# Fitting a helical minibinder to RimO

The target was the ribosomal protein S12 methylthiotransferase RimO from a Clostridiales bacterium, possibly just one domain of it: MFAYSKEEGTPAAIMSGQVAEEIKEERKNKIMQLQQEISLRKNQALIGKDFEVIIEKEIEPNLYEARSYRDVPEIDGIIYVKALASHNEGEFTKVTIKDAMEYDLLGDEII

The starting design was a helical minibinder of 91 residues: QSELERILELLQQLFSSGSDEQRFRRFRRFFRMMMRYLRRQGDLGLLKKFRRFYVLQAALDPDSEAGWRRARRRFRRDLLPEVRRFLRRQQ

In silico complex, binder last:
């Protein structure tokens, strides 16, 4: 019979604490990776669809940051708009989603 | 740590010889993996630079051989020094 008894500073006691912390870290990383994969697939399903967005700011000529309009599923990232016209902050426009990342979308404006 | 090692392998492969199709896949995979890693590490500053670079590349230089060659030059000039600083902090 092996008894891993309460030996002070034993390798088994130290290893037990290290294993518990490694397991917590590994579980956190796996959960976050799964969440990122789910987010990417959700956003990829939007490719080819049209949405109304609200222009927030121009970041390059004819390229804007925008936010989802309220009837788009909770997109908590930036929608980037390749524009056909000049826009001011707060303007609505329509985009067709062209590309998707885990938290961001790229759309081509349609007028 | 092993995720970081995979990212470093992809970084090295960005500058290796190979077909243009392989280069496009490596570039996208590197950027996606790096952005995922930076978000989990909480490095929002470098993450923002990666997101902007990737979006500008996709919007301005679509998937073409010339477009990805320009992207690689731009990355080497503008982002690679910051990536090297980040990697030193991970050691």
């Amino acid at each position: 019979m092996f008894a891993y008894s309460k030996e002070e500073g034993t390798p088994a006691a130290i290893m037990s604490g290290q294993v518990a912390e490694e397991i917590k870290e590994e579980r956190k990383n796996k959960i976050m990776q799964l969440q990122q994969e789910i987010s990417l697939r959700k956003n990829q399903a939007l490719i080819g669809k049209d949405f109304e967005v609200i222009i927030e700011k121009e970041i390059e000529p004819n390229l804007y940051e925008a936010r989802s309009y309220r009837d788009v599923p909770e997109i908590d990232g930036i929608i980037y708009v390749k524009a056909l016209a000049s826009h001011n902050e707060g303007e609505f426009t329509k985009v067709t989603i062209k590309d998707a990342m885990e938290y961001d979308l790229l759309g081509d404006e349609i007028i | 740590q092993s995720e970081l090692e995979r990212i470093l392998e992809l970084l090295q492969q960005l500058f290796s010889s190979g077909s243009d199709e392989q280069r496009f896949r490596r570039f996208r995979r590197f950027f996606r993996m790096m952005m995922r890693y930076l978000r989990r590490q909480g490095d929002l500053g470098l993450l923002k630079k990666f997101r902007r670079f990737y979006v500008l590349q996709a919007a301005l230089d679509p998937d073409s051989e010339a477009g990805w060659r320009r992207a690689r030059r731009r990355f080497r000039r503008d982002l690679l020094p910051e990536v090297r600083r980040f990697l030193r902090r991970q050691q």

The site on RimO had a helical side, running from Asn29 to Leu40, and a side built from strands and loops. The latter included Ile59 to Leu63, Tyr80, Lys82, and a stretch from Lys98 to Leu106 that mixed acidic and hydrophobic side chains.

All the structures and binding effects described here came from a prediction model, and none was measured in a laboratory. Each mutant was built on the best design so far, called the template, and compared with it. The first template was the starting design, which the model could not place on RimO with any confidence.

## The binder's helical surfaces

The first mutant combined Glu3Arg in the binder's helix 1 with Arg36Lys in helix 2, and it came out behind in the prediction. One substitution reversed a charge and the other kept it. With no reliable placement before or after, there were no contacts to explain the drop, and the template was kept.

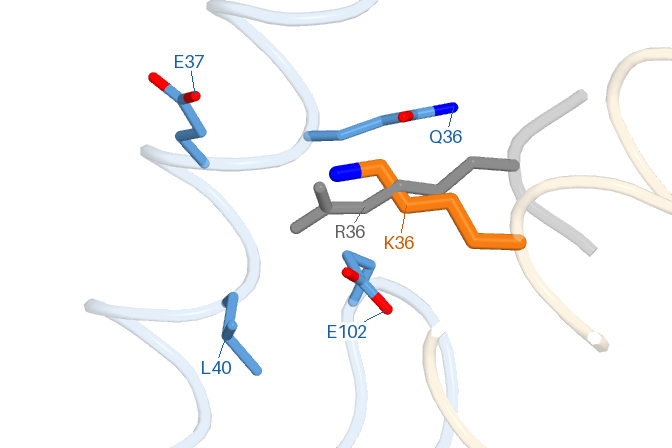
Arg36Lys near the target's Gln36, Glu37, Leu40 and Glu102, with the old side chain in gray, the new one in orange and target residues in blue. Here and below, any dashes link polar atoms that lie close in one sampled model; the discussion ignores those that don't recur across predictions.

Phe27Ile and Arg32Gln, both in helix 2, together left computed binding about the same. The pair traded an aromatic ring for a branched side chain and removed a positive charge. The binding mode remained uncertain, and neither was retained.

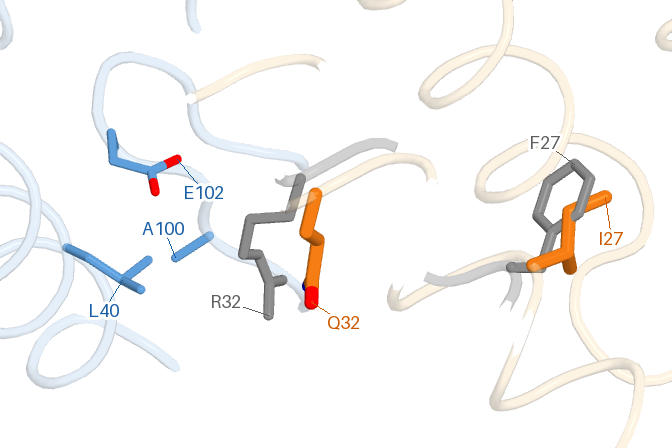
Arg32Gln and Phe27Ile, shown with the target's Leu40, Ala100 and Glu102.

With Glu3Ala alone, computed binding went down. Alanine generally suits a helix, but glutamate near the start of one can interact favorably with the helix dipole. Losing that might have mattered in both mutants at this position, though no dependable contacts backed the idea. Glu3 stayed.

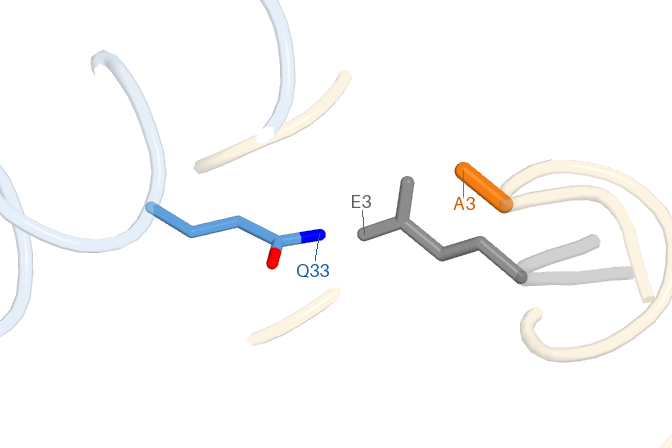
Glu3Ala and the target's Gln33.

Next came Arg32Asn in helix 2 with Val55Ile in helix 3, a pair predicted to impair binding. Asparagine is a relatively poor helix former, and isoleucine needs more room than valine. The complex was still too uncertain to implicate either, and both were dropped.

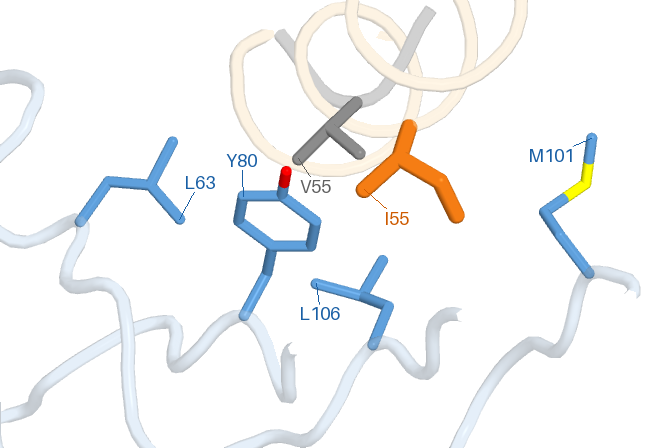
Val55Ile among the target's Leu63, Tyr80, Met101 and Leu106.

Arg32Tyr and Arg40Trp put two large aromatic side chains on helix 2 and were expected to hurt. Such rings can bury a lot of surface when they find a matching hollow, but these gave the binder no settled position. The template stood.

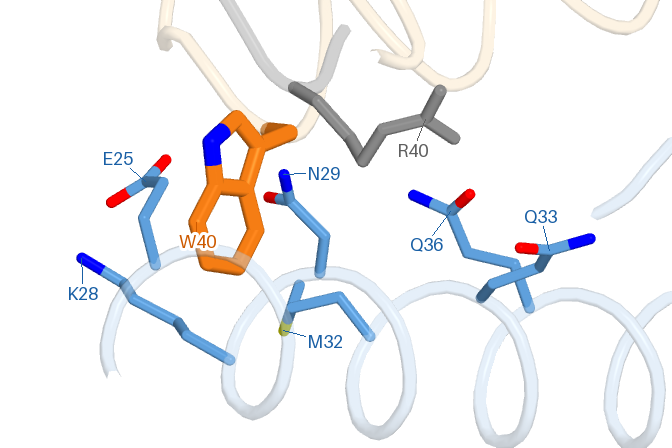
Arg40Trp beside target residues including Asn29, Met32, Gln33 and Gln36.

In helix 3, Arg51His with Tyr54Arg came out behind in the prediction. The pair effectively moved a positive charge one turn along the helix and gave up a tyrosine ring. No trustworthy interface emerged to explain the result, and the mutant was set aside.

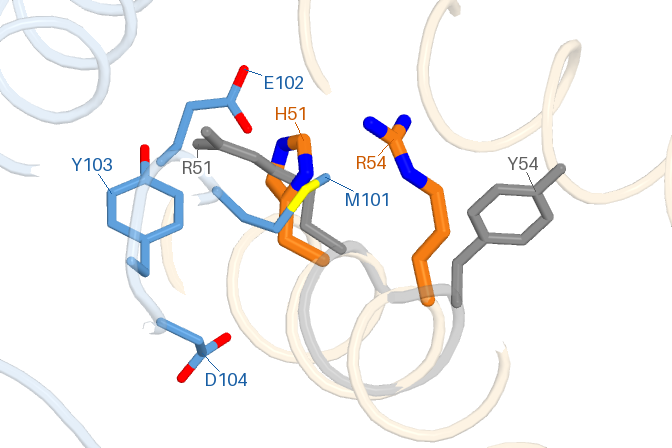
Arg51His and Tyr54Arg near the target's Met101 to Asp104, with the old binder laid onto the new pose.

Met35Arg, alone in helix 2, lowered computed binding. It exchanged a flexible hydrophobic side chain for a charged one, with no identifiable partner on the target in either case. The starting design remained the template.

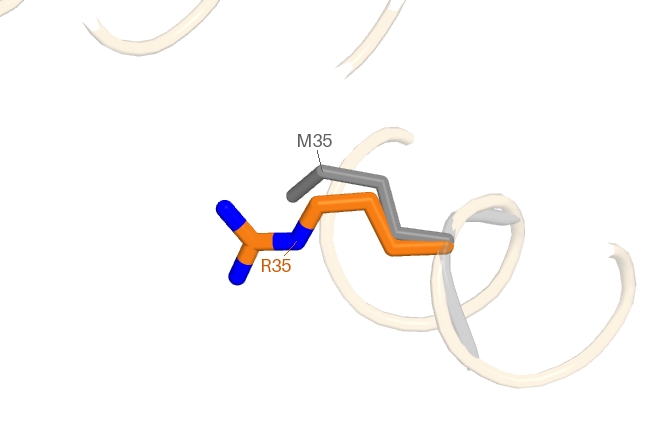
Met35Arg with the old binder laid onto the new pose and no target residue close enough to draw.

## Where helices 2 and 3 meet RimO

Arg36Gln in helix 2 and Leu60Phe in helix 3 were together predicted to improve binding. The model now placed the binder with confidence. The binder's Gln36 lay against the target's Gln36 and Glu102, hydrogen bonding to the former through its backbone and also to Glu102. Phe60 rested against the target's Lys82.

Glutamine can both donate and accept hydrogen bonds, which plausibly suited this polar patch, while a phenyl ring offers a broad face to the hydrocarbon stem of a lysine. The credit could not be divided between them, and both entered the template.

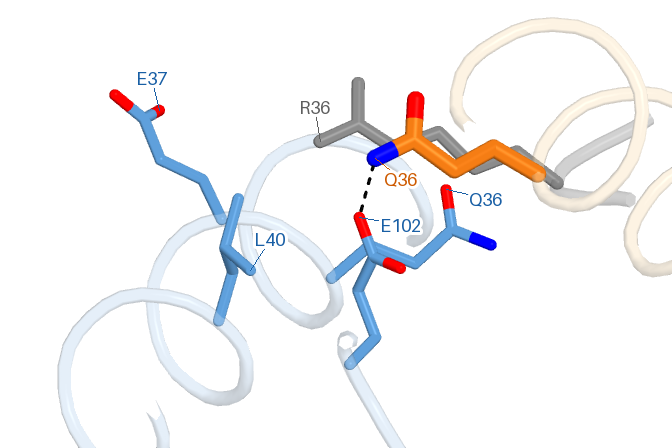
Arg36Gln with the target's Gln36, Glu37, Leu40 and Glu102.

Arg39Phe, one turn further along helix 2, made no real difference to computed binding. The arginine had leaned on the target's Tyr103, and the phenylalanine did likewise. Both side chains have flat groups that can lie against an aromatic ring, so in this template the contact seemed to need surface more than charge. Arg39 was kept.

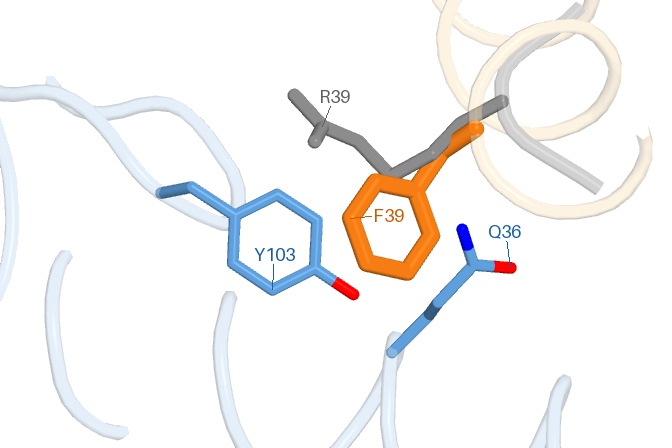
Arg39Phe next to the target's Tyr103 and Gln36.

The following mutant paired the reversion Gln36Arg with Arg51Ile in helix 3, and computed binding fell. In the template, the binder's Gln36 had hydrogen bonded to the target's Gln36 and Glu102, and Arg51 had formed a salt bridge with the target's Asp104. The mutant no longer docked convincingly. Isoleucine cannot pair with a carboxylate, and arginine may have been too long for the glutamine's place. Either could have been responsible, and neither was adopted.

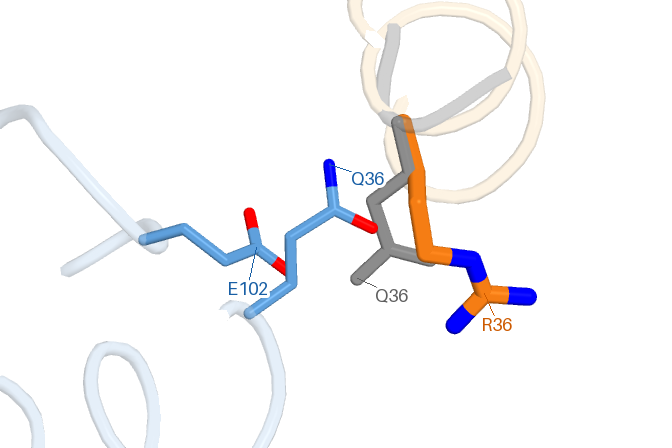
Gln36Arg near the target's Gln36 and Glu102, with the mutant laid onto the earlier design's pose.

Arg32Tyr with Phe60Met was expected to hurt. Arg32 had been in contact with the target's Met101, and Phe60 with Lys82, but the mutant's placement became uncertain. A rigid ring may have fitted poorly at position 32, or methionine may have been a weak stand-in for the flat face of Phe60. Tyr32 had now appeared in two losing mutants, though never alone. The template did not change.

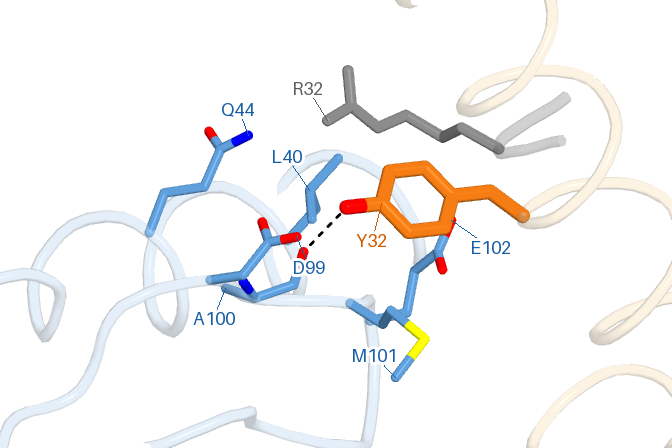
Arg32Tyr amid the target's Leu40, Gln44 and Asp99 to Glu102.

Arg32Gln was then tested by itself, and computed binding went up by a large margin. Where the arginine had touched the target's Met101, the glutamine settled against Leu40 on the target's helix. Other contacts shifted too. The binder's Arg39 gained a salt bridge with Glu102, its Arg40 a hydrogen bond to Asn29, and its Arg51 a contact with the ring of Tyr80. Meanwhile, the binder's Gln36 let go of Glu102.

A shorter, uncharged side chain probably let helix 2 seat more comfortably. The same substitution had shown no benefit alongside Phe27Ile in the starting design, so its value may have depended on an interface already being in place. Gln32 joined the template.

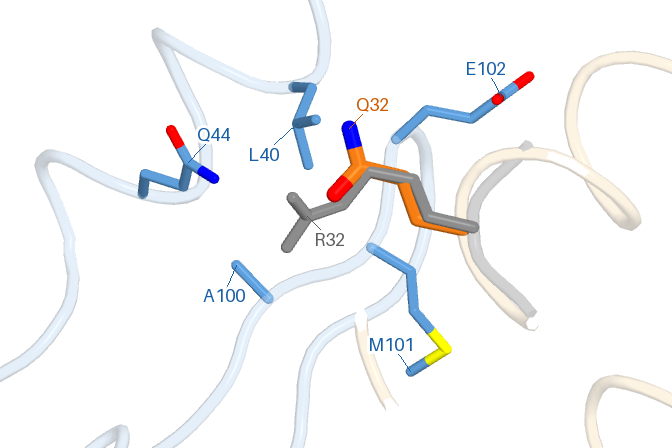
Arg32Gln with the target's Leu40, Gln44, Ala100, Met101 and Glu102.

## The acidic loop and the neighboring strands

Arg52Asp and Tyr54Phe, both in helix 3, came out far behind in the prediction. Arg52 had made a salt bridge with the target's Glu60 and a hydrogen bond to the backbone of its Ile59. Tyr54 had lain across the target's Asp99 and Met101, hydrogen bonding to Asp99.

The model lost confidence in the mutant's position altogether. Aspartate would put a negative charge beside Glu60, and phenylalanine lacks the hydroxyl for bonding to Asp99. Both were plausible causes, their shares were unknown, and both were discarded.

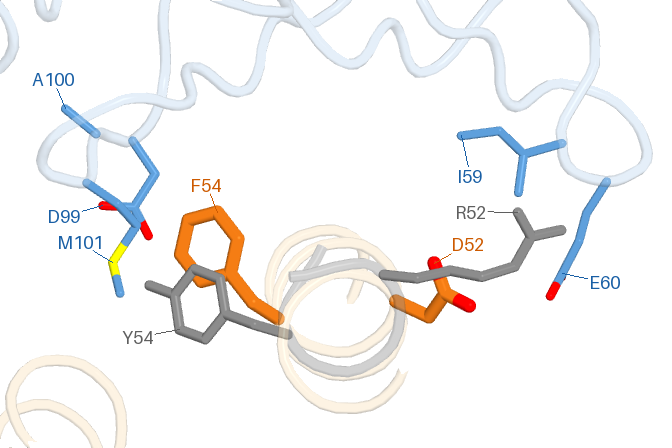
Tyr54Phe and Arg52Asp with the target's Ile59, Glu60, Asp99, Ala100 and Met101.

Met35Arg in helix 2 with Leu56Val in helix 3 was predicted to impair binding severely. Met35 had rested on the target's Met101, and Leu56 on its Glu60 and Leu63, whereas the mutant had no clear binding mode. Valine is shorter than leucine and less comfortable in a helix, so it may have failed to reach Leu63. This mutant alone could not separate that effect from the new charge, and the template was retained.

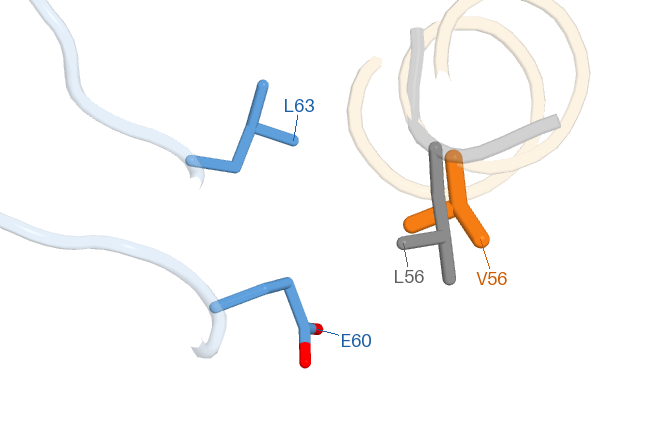
Leu56Val facing the target's Glu60 and Leu63.

Met35Arg was next combined with Arg51Lys, and the pair was expected to help. Arg35 preserved the contact with the target's Met101 and added a salt bridge to Glu102. Arg39 gave up its own bridge to that glutamate, while the binder's Gln36 regained its contact and hydrogen bond there. Lys51 lost the arginine's hydrogen bond and packing with Tyr80, but kept the salt bridge to Asp104 and lay closely against that residue.

Arginine seemed well suited to position 35 in this pose, with a hydrocarbon stem for Met101 and a charged tip for Glu102. It had not helped the undocked starting design, however, and its contribution here could not be separated from that of Lys51. The result did make Leu56Val the likelier cause of the preceding loss. Both Arg35 and Lys51 were carried forward.

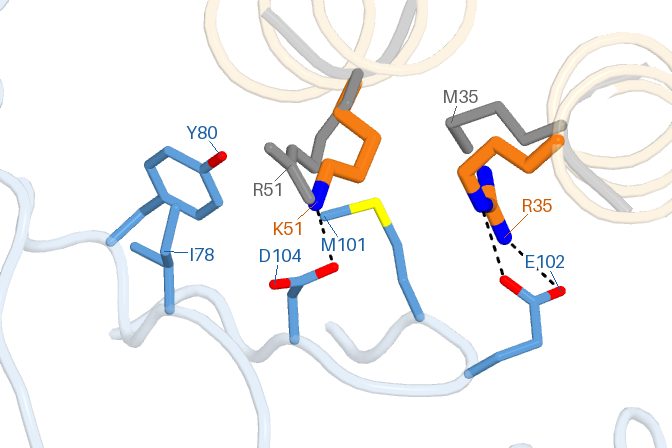
Arg51Lys and Met35Arg with the target's Ile78, Tyr80, Met101, Glu102 and Asp104.

## Helix 1 and the end of helix 3

Ile7Val shortened a side chain in helix 1, and the mutant came out behind in the prediction. Neither residue made lasting contact with RimO, yet the backbone hydrogen bond from the binder's Ala59 to the target's Lys98 disappeared. Looser packing within the binder might have shifted helix 3, but the contacts did not establish that. Ile7 stayed.

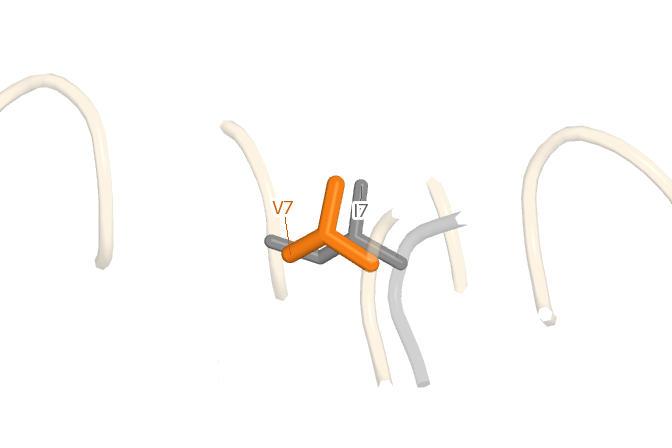
Ile7Val, with no target residue near enough to be drawn.

With Ala59Gly in helix 3, computed binding went down. The alanine had nestled against the target's Leu106 while its backbone hydrogen bonded to Lys82 and Lys98. Glycine only grazed Asp99 and Leu106. Elsewhere, the binder's Ala58 lost its backbone bond to Lys98, Phe60 left Asn62, and Lys51 no longer lay snugly against Asp104. Removing the methyl group probably cost both a hydrophobic contact and the stiffness that held this turn of helix in place. Ala59 was retained.

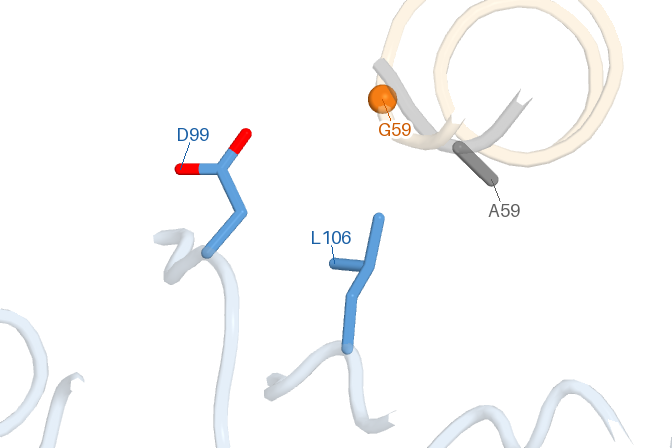
Ala59Gly near the target's Asp99 and Leu106, with the old binder laid onto the new pose.

## The whole interface

The best design carried Arg32Gln, Met35Arg, Arg36Gln, Arg51Lys and Leu60Phe. It came out far ahead of the starting design in the prediction, with a confidently modelled interface.

Its sequence was: QSELERILELLQQLFSSGSDEQRFRRFRRFFQMMRQYLRRQGDLGLLKKFKRFYVLQAAFDPDSEAGWRRARRRFRRDLLPEVRRFLRRQQ

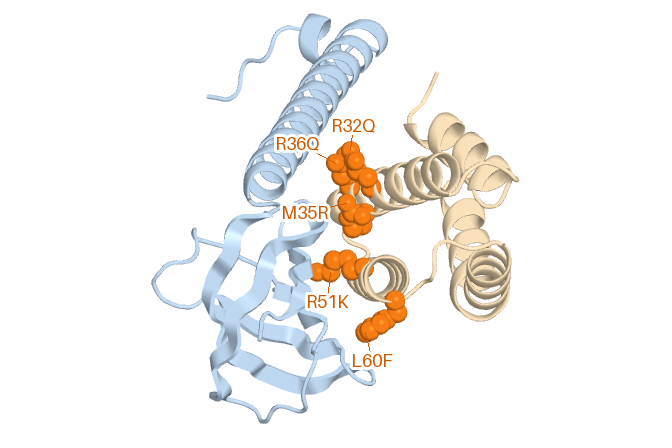
The final complex, with the target in pale blue, the binder in pale orange and the side chains that differ from the start as orange spheres.

On helix 2, the predictions favored neutral glutamines at binder position 32, against the target's Leu40, and at position 36, among the target's Gln36, Glu37 and Glu102. Position 32 had the clearest evidence from a single substitution. Arg35 spanned the target's Met101 and Glu102, while position 39 accepted either arginine or phenylalanine against Tyr103 when tested. The binder's Arg40 lay along the target's Met32, Gln33 and Gln36.

On helix 3, the predictions favored positive charges at positions 51 and 52, facing the target's Asp104 and Glu60, and a tyrosine at 54 that could bond to Asp99 while covering Met101. Val55, Leu56 and Phe60 gathered around the target's Leu63, with Val55 also reaching Tyr80 and Met101, and Phe60 reaching Asn62 and Lys82. Alanine at 59 fitted against Leu106, and the backbone at 58 and 59 engaged the target's lysines.

The predictions argued against glycine at 59, trimming Ile7, and going back to arginine at 32. Less certainly, because these were only tested in pairs, they disfavored tyrosine at 32, an uncharged residue at 51, an acid at 52, losing the hydroxyl at 54, and a shorter side chain at 56. Overall, they favored a well-supported pair of helices, with hydrophobic contacts around the target's Leu63 and Met101 and positive charges placed where a target carboxylate was within reach.